The site on this bacterial HNH domain-containing protein posed a mixed chemical problem. Glutamates lined one stretch, lysine and arginine lay along others, and exposed backbone and nonpolar side chains sat among them. A binder had to complement both kinds of charge while replacing the hydrogen bonds that buried polar groups would otherwise make with water.

Target sequence: MFASPEREAGMIGEYECELCERIVGEVTKHHLIPRTRHSNKKNKKEFDRTEVRTRLALFCRPCHKQVHAVLTEKQLERDYNTLDFLKEHEEIAKFIAWIKTKPAGTQVTVRTNKKKGR

Starting nanobody (VHH): QVQLQESGGGLVQAGGSLRLSCTASGRVFRSYSMGWFRQAPGKDREFVAAIIAVGDITDNAGSVKGRFTISRDNAKNTVYLQMNSLKPEDTAVYYCAAMRSGGPRSPSEYKYWGQGTQVTVSS

The two are predicted to dock like this:
């Protein structure tokens, strides 16, 4: 299932966006932990599955939309599965620098770059 | 900056209960995941329980599962640890901690720490 349900559910309240660091009135959940379906159980325990469910980042909607517009689910799972890696991505970093100058709640048109791929 | 202050520790008989509180200063408390850790003399700091930023996901160490319950009140900037069926081995200094994103069981993921509150369980 590759839909982004995080875009559908927002949490209302005073939050700091973990990508752009603005104080905003709404955030959505972004899952940072790679999805792993390996049958090898040597180092996989119930505790590890709990960590997959609990490693979340909270992004304002423009930041969350930008992350999914720039990166495919496969890239997020393989190459950009930490906040630090996301912030190092060239297009994400440019967006962060731009959005930091905008008020919370600023409407943002997000362009898809999926034609470029990875 | 987040400053954390624990309260509610004390001396209790085995089988008894205590409720620990941790009050946070600073803006955006609801953006933080909160954890409780404990440290007995001569031992490493041990994960007890965590509640994730949105307040609907919790994680408990196996040694306290079914006995301890973590909860939070975002309006009061407070996280709680209800401790039931206490055992002498629960004796420790209990620390409240806060993190943004990361794995809630690892102490290294938590940026802010309280000073600790002593819990002593007599046999």
């Amino acid at each position: 299932m590759f839909a982004s349900p995080e875009r559908e559910a927002g949490m209302i309240g005073e939050y700091e966006c973990e990508l752009c660091e603005r104080i905003v009135g709404e955030v959505t959940k972004h899952h940072l932990i790679p999805r792993t379906r390996h049958s090898n159980k040597k180092n996989k325990k119930e505790f590890d599955r709990t960590e997959v469910r609990t490693r979340l980042a909270l992004f304002c909607r423009p930041c969350h939309k930008q992350v999914h517009a720039v990166l495919t689910e496969k890239q997020l799972e393989r190459d950009y599965n930490t906040l630090d890696f996301l912030k190092e991505h060239e297009e994400i970093a440019k967006f962060i620098a731009w959005i930091k100058t905008k008020p919370a709640g600023t409407q943002v048109t997000v362009r898809t770059n999926k034609k470029k791929g990875r | 900056q987040v400053q954390l202050q624990e309260s509610g520790g004390g001396l209790v008989q085995a089988g008894g209960s205590l409720r620990l509180s941790c009050t946070a200063s600073g803006r955006v408390f609801r953006s933080y995941s909160m954890g409780w850790f404990r440290q007995a003399p001569g031992k490493d700091r041990e994960f007890v329980a965590a509640i994730i930023a949105v307040g609907d996901i919790t994680d408990n160490a196996g040694s306290v599962k079914g006995r301890f319950t973590i909860s939070r009140d975002n309006a009061k900037n407070t996280v709680y640890l209800q401790m039931n069926s206490l055992k002498p081995e629960d004796t420790a200094v209990y620390y409240c901690a806060a993190m943004r994103s990361g794995g809630p069981r690892s102490p290294s993921e938590y940026k802010y720490w309280g000073q600790g509150t002593q819990v002593t369980v007599s046999s």

All structures and binding effects described here were predicted, not measured. Residues were numbered sequentially along each chain, without an antibody numbering scheme. A script chose the mutations and applied them to the best design so far, termed the parent. Only a mutant with stronger predicted binding replaced its parent.

## Mutant 1

The first mutation was R to F at position 105 in CDR3, where the arginine had no consistent target contact. Predicted binding was essentially unchanged, and the starting design remained the parent. F105 lay against target R55, binder R100 gained packing with target E16, and binder G103 formed a backbone hydrogen bond with target T54. These additions apparently brought little net benefit.

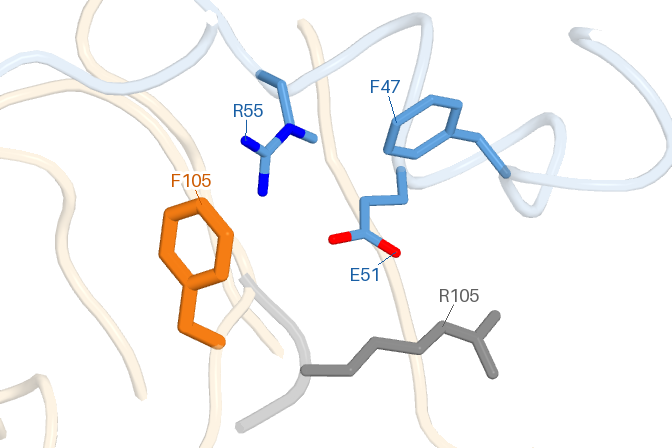
R to F at position 105, with the old side chain in gray, the new one in orange, and target F47, E51 and R55 in blue. The close-ups each come from a single predicted structure, whose polar contacts are dashed; the text follows the consensus of the predictions, so the two can differ.

## Mutant 2

In CDR1, S to T at position 31 altered a residue that hydrogen-bonded to the backbone of target E16. The mutant came out behind in the prediction and could not be placed reliably on the target. Threonine retained the hydroxyl, so its extra methyl group may have crowded the site.

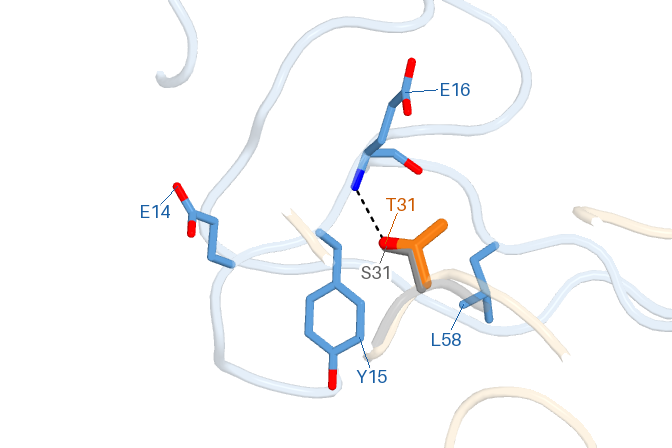
S to T at position 31, with target E14, Y15, E16 and L58.

## Mutant 3

The mutation D to S at position 56 replaced a CDR2 aspartate that formed a salt bridge with target K29. Predicted binding was weaker, with no dependable model of the complex. A short, neutral serine probably could not substitute for the charge pair.

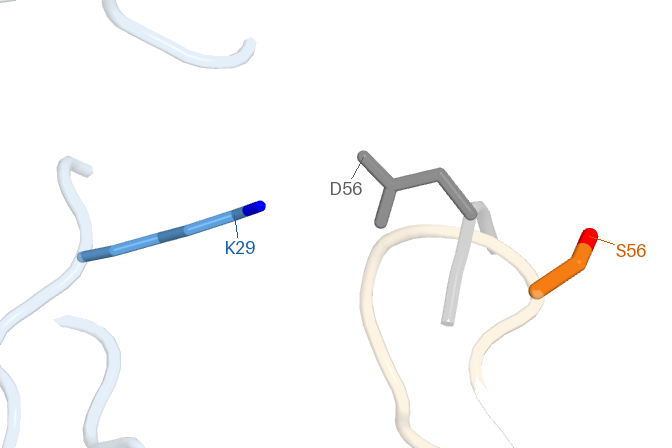
D to S at position 56, with target K29.

## Mutant 4

A CDR2 isoleucine resting against target T54 was exchanged by I to Q at position 52. This mutant fell behind the parent in the prediction. Its placement was uncertain, but a polar amide may have been a poor partner for the threonine's methyl group.

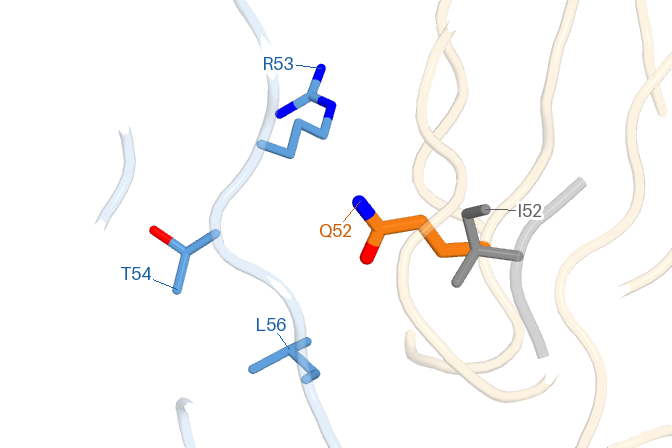
I to Q at position 52, with target R53, T54 and L56.

## Mutant 5

Also in CDR2, D to S at position 59 changed a residue that only grazed target T50. Predicted binding weakened, and no clear binding mode emerged. That marginal contact did not explain the loss, although the negative charge may have favored the target's nearby arginines.

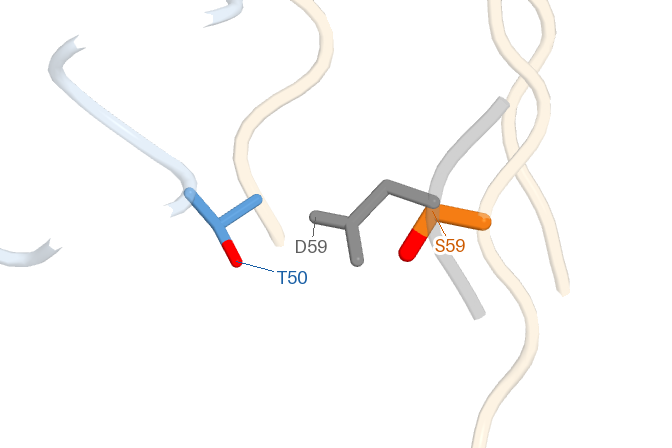
D to S at position 59, with target T50.

## Mutant 6

This mutant combined R to Y at position 30 with G to Y at position 102. In CDR1, R30 had hydrogen-bonded to the backbone of target I12 and lain along target G13, E14 and Y15; in CDR3, G102 had brushed target T54 and R55. The pair came out behind in the prediction, without a reliable structure. A lost hydrogen bond or added bulk in CDR3 could have been responsible.

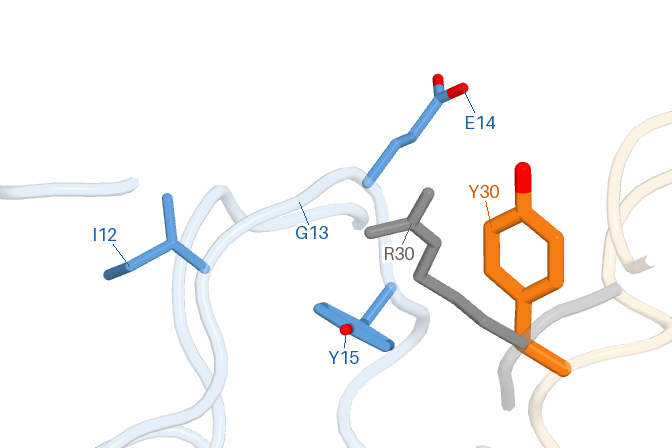
R to Y at position 30, with target I12, G13, E14 and Y15.

## Mutant 7

R to S at position 30 and S to Y at position 31 changed the CDR1 residues that bonded to the backbone of target I12 and E16, respectively. Predicted binding was weaker, and the orientation was unresolved. Serine may have lacked arginine's reach, while tyrosine may have been too large for its position.

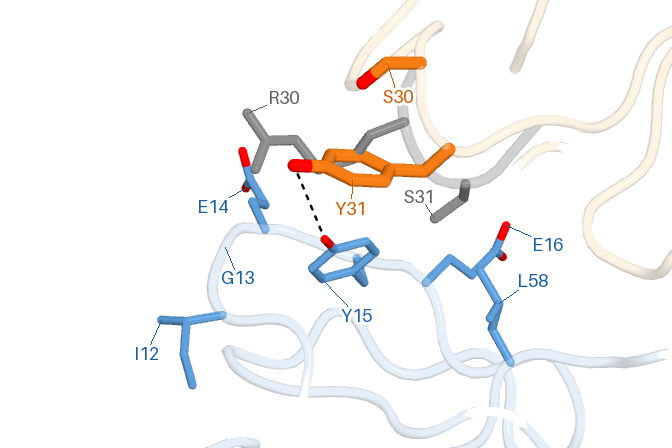
R to S at position 30 and S to Y at position 31, with target I12 through E16 and L58.

## Mutant 8

I to T at position 52 accompanied P to I at position 104 in CDR3. Both original residues contacted target T54. The mutant finished about level with the parent in the prediction and was not retained. Both replacements still met that threonine, suggesting some tolerance for branched side chains, although opposing effects could have cancelled.

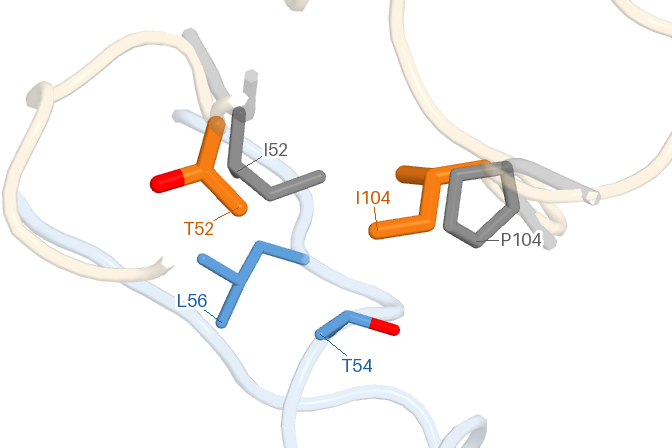
I to T at position 52 and P to I at position 104, with target T54 and L56.

## Mutant 9

CDR3 received S to R at position 101 and G to L at position 102. Binder S101 had hydrogen-bonded through its backbone to target E18 and touched target A57, while the glycine had skimmed target T54 and R55. The combination gave weaker predicted binding. No trustworthy complex was obtained, but two larger side chains may have prevented the loop's close approach.

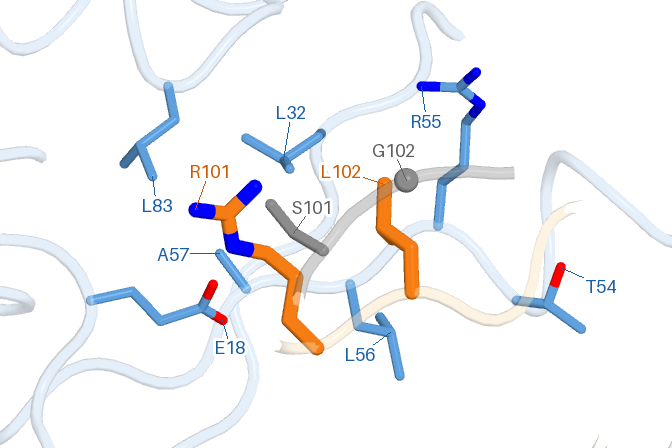
S to R at position 101 and G to L at position 102, overlaid on the parent's pose, with target residues including E18, T54, R55 and A57.

## Mutant 10

The aspartate bordering target T50 was changed again, by D to Q at position 59. The mutant came out behind in the prediction, with its contacts undetermined. Since neither serine nor the longer glutamine substituted for aspartate, charge may have mattered more than polarity alone.

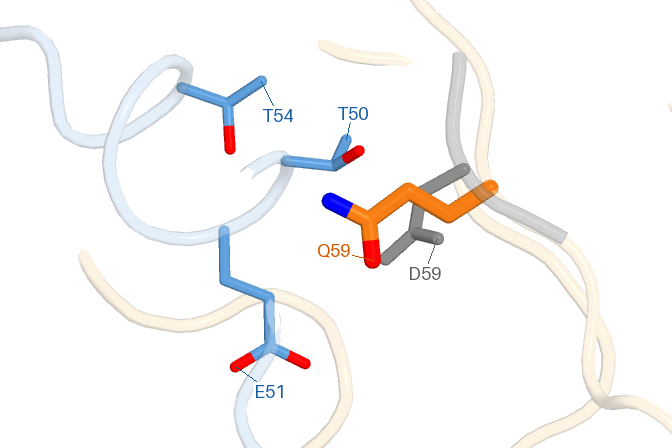
D to Q at position 59, with target T50, E51 and T54.

## Mutant 11

I to K at position 52 replaced the isoleucine adjoining target T54. Binding was predicted to be weaker, and the binder had no well-defined placement. As with glutamine, partly burying a strongly hydrated group was a plausible cost, here perhaps compounded by the target's nearby positive charges.

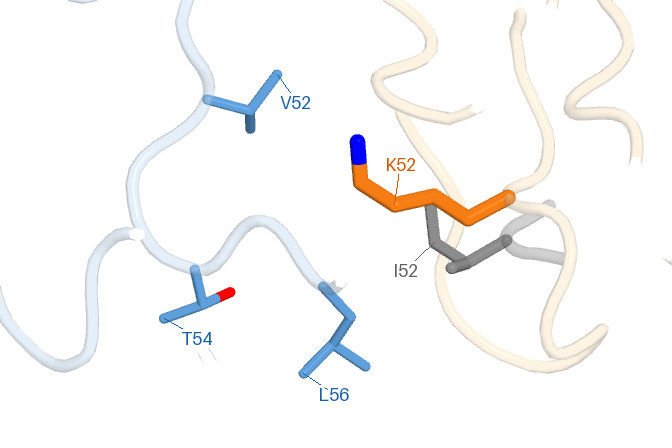
I to K at position 52, with target V52, T54 and L56.

## Mutant 12

R to Y at position 30 was paired with I to L at position 52. The arginine had spanned target I12 through Y15, and the isoleucine had touched target T54. In the prediction, the pair came out behind and yielded no reliable geometry. Every mutant lacking binder R30 had now fared worse, hinting that its hydrogen bond mattered, but each carried a second mutation.

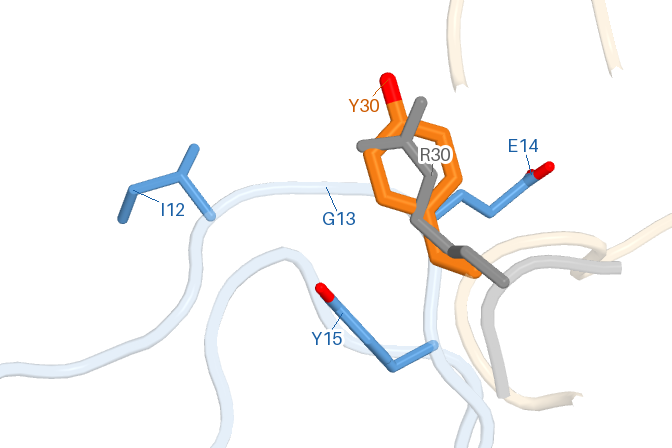
R to Y at position 30, with target I12 through Y15.

## Mutant 13

S to L at position 31 exchanged the serine bonded to the backbone of target E16. Predicted binding was weaker, and the complex could not be modelled with confidence. Together with the threonine and tyrosine results, this suggested a need for both small size and a hydroxyl.

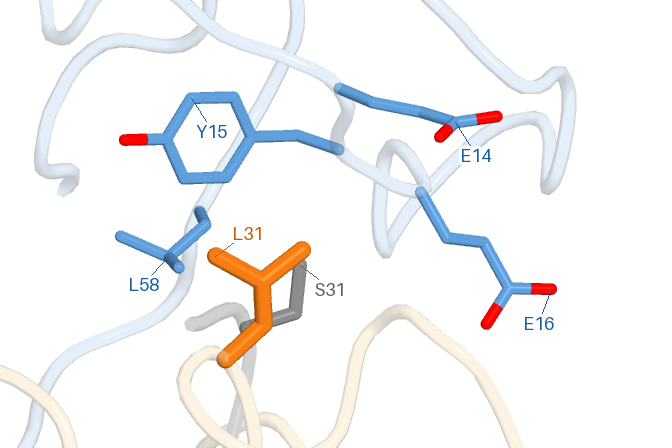
S to L at position 31, with target E14, Y15, E16 and L58.

## Mutant 14

CDR2 received V to T at position 54 and D to A at position 59. The valine had nestled against target M11 and K29, and the aspartate had lightly contacted target T50. This mutant came out behind in the prediction, leaving the starting design as parent. Its contacts were uncertain; a hydroxyl facing nonpolar atoms, the missing charge, or both may have contributed.

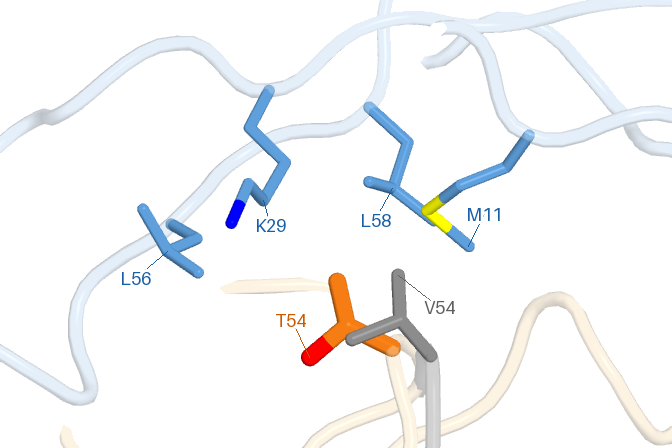
V to T at binder position 54, with target M11, K29, L56 and L58.

## Mutant 15

V to L at position 28 was combined with P to I at position 104. The CDR1 valine had contacted target E14, Y15, E16 and I23, and the proline had touched target T54. Predicted binding was stronger, and both mutations passed into the new parent.

Binder L28 kept the valine's partners except E16, binder I104 still met target T54, and binder S101 lost its backbone hydrogen bond to target E18. The contacts thus offered no clear explanation. Better nonpolar fit was possible, but neither mutation was tested alone.

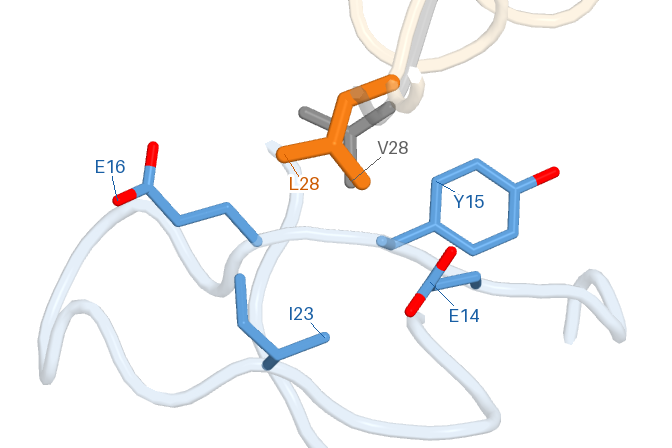
V to L at position 28, with target E14, Y15, E16 and I23.

## Mutant 16

On this parent, I to L at position 52 changed only the isoleucine beside target T54. The mutant came out ahead in the prediction and became the parent. Leucine preserved that contact and also reached target L56, probably because its branch lay farther from the backbone. This pointed toward the position 30 mutation as the liability in mutant 12, although the parents differed.

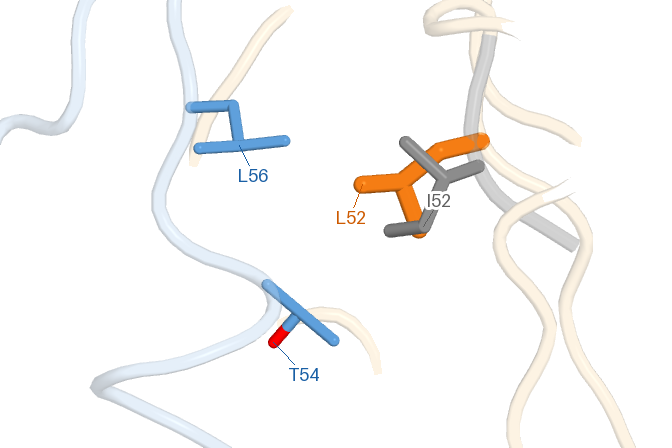
I to L at position 52, with target T54 and L56.

## Mutant 17

L to V at position 28 and L to V at position 52 were made together. The first leucine had touched target E14, Y15 and I23, and the second target T54 and L56. Predicted binding weakened, so both leucines stayed. Binder V28 kept the same partners, whereas binder V52 no longer reached target L56, suggesting that length mattered there, though the two effects were not separated.

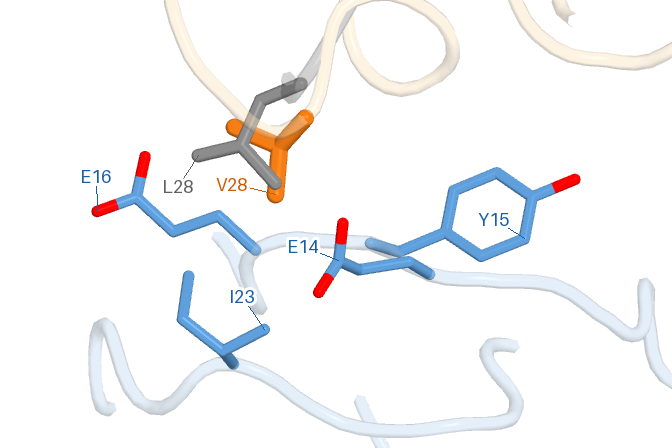
L to V at position 28, with target E14, Y15, E16 and I23.

## Mutant 18

In CDR1, S to N at position 33 replaced a serine with no persistent target contact. Predicted binding was stronger, and the mutation was kept. Asparagine made no lasting contact either, leaving the gain unexplained; an indirect effect on loop shape was one possibility.

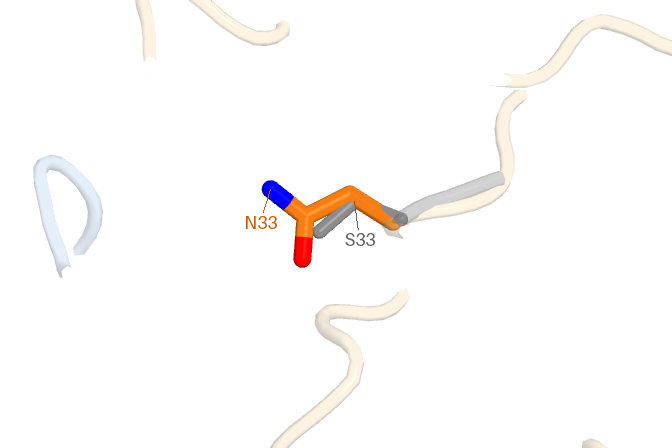
S to N at position 33, with no target residue near enough to be drawn.

## Final design and site preferences

Mutant 18 was the best design, with far stronger predicted binding than the start and a confidently modelled interface. It carried V to L at position 28, S to N at position 33, I to L at position 52 and P to I at position 104.

Final sequence: QVQLQESGGGLVQAGGSLRLSCTASGRLFRSYNMGWFRQAPGKDREFVAAILAVGDITDNAGSVKGRFTISRDNAKNTVYLQMNSLKPEDTAVYYCAAMRSGGIRSPSEYKYWGQGTQVTVSS

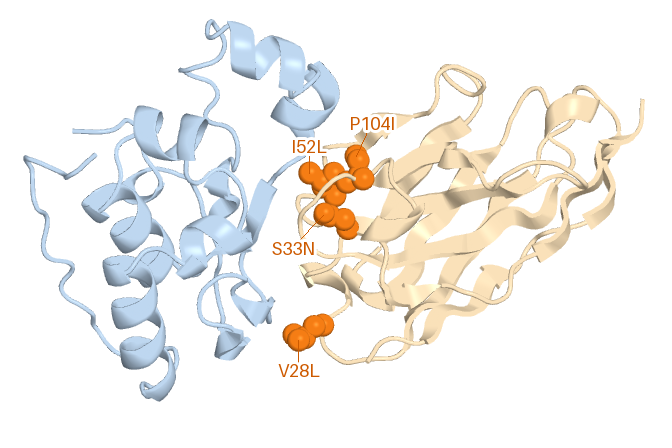
The final complex, with the target in pale blue, the binder in pale orange, and side chains that differ from the start as orange spheres.

The predictions favored keeping the binder's polar framework. R27 paired with target E14, R100 with target E16 and E18, and E109 with target R55. Binder D59 formed a salt bridge with target R53 in the final model, a possible reason why neutral replacements had fared poorly. Hydrogen bonds linked binder R30 and S31 to the target backbone at I12 and E16, binder S101 to target E18, and the backbone of binder T58 to target R53.

Around this framework, the predictions favored aliphatic side chains: L28 against target Y15 and I23, L52 across target T54 and L56, V54 against target M11 and K29, and I104 against target T54. Of these, only L52 was shown to help individually. Asparagine was also preferred to serine at binder position 33, despite lacking direct contact.

The predictions disfavored enlarging binder S31, neutralizing D56 or D59, and placing a long polar or charged residue at position 52. Less certainly, because the evidence came from paired mutations, they also argued against replacing binder R30 or adding bulk at positions 101 and 102.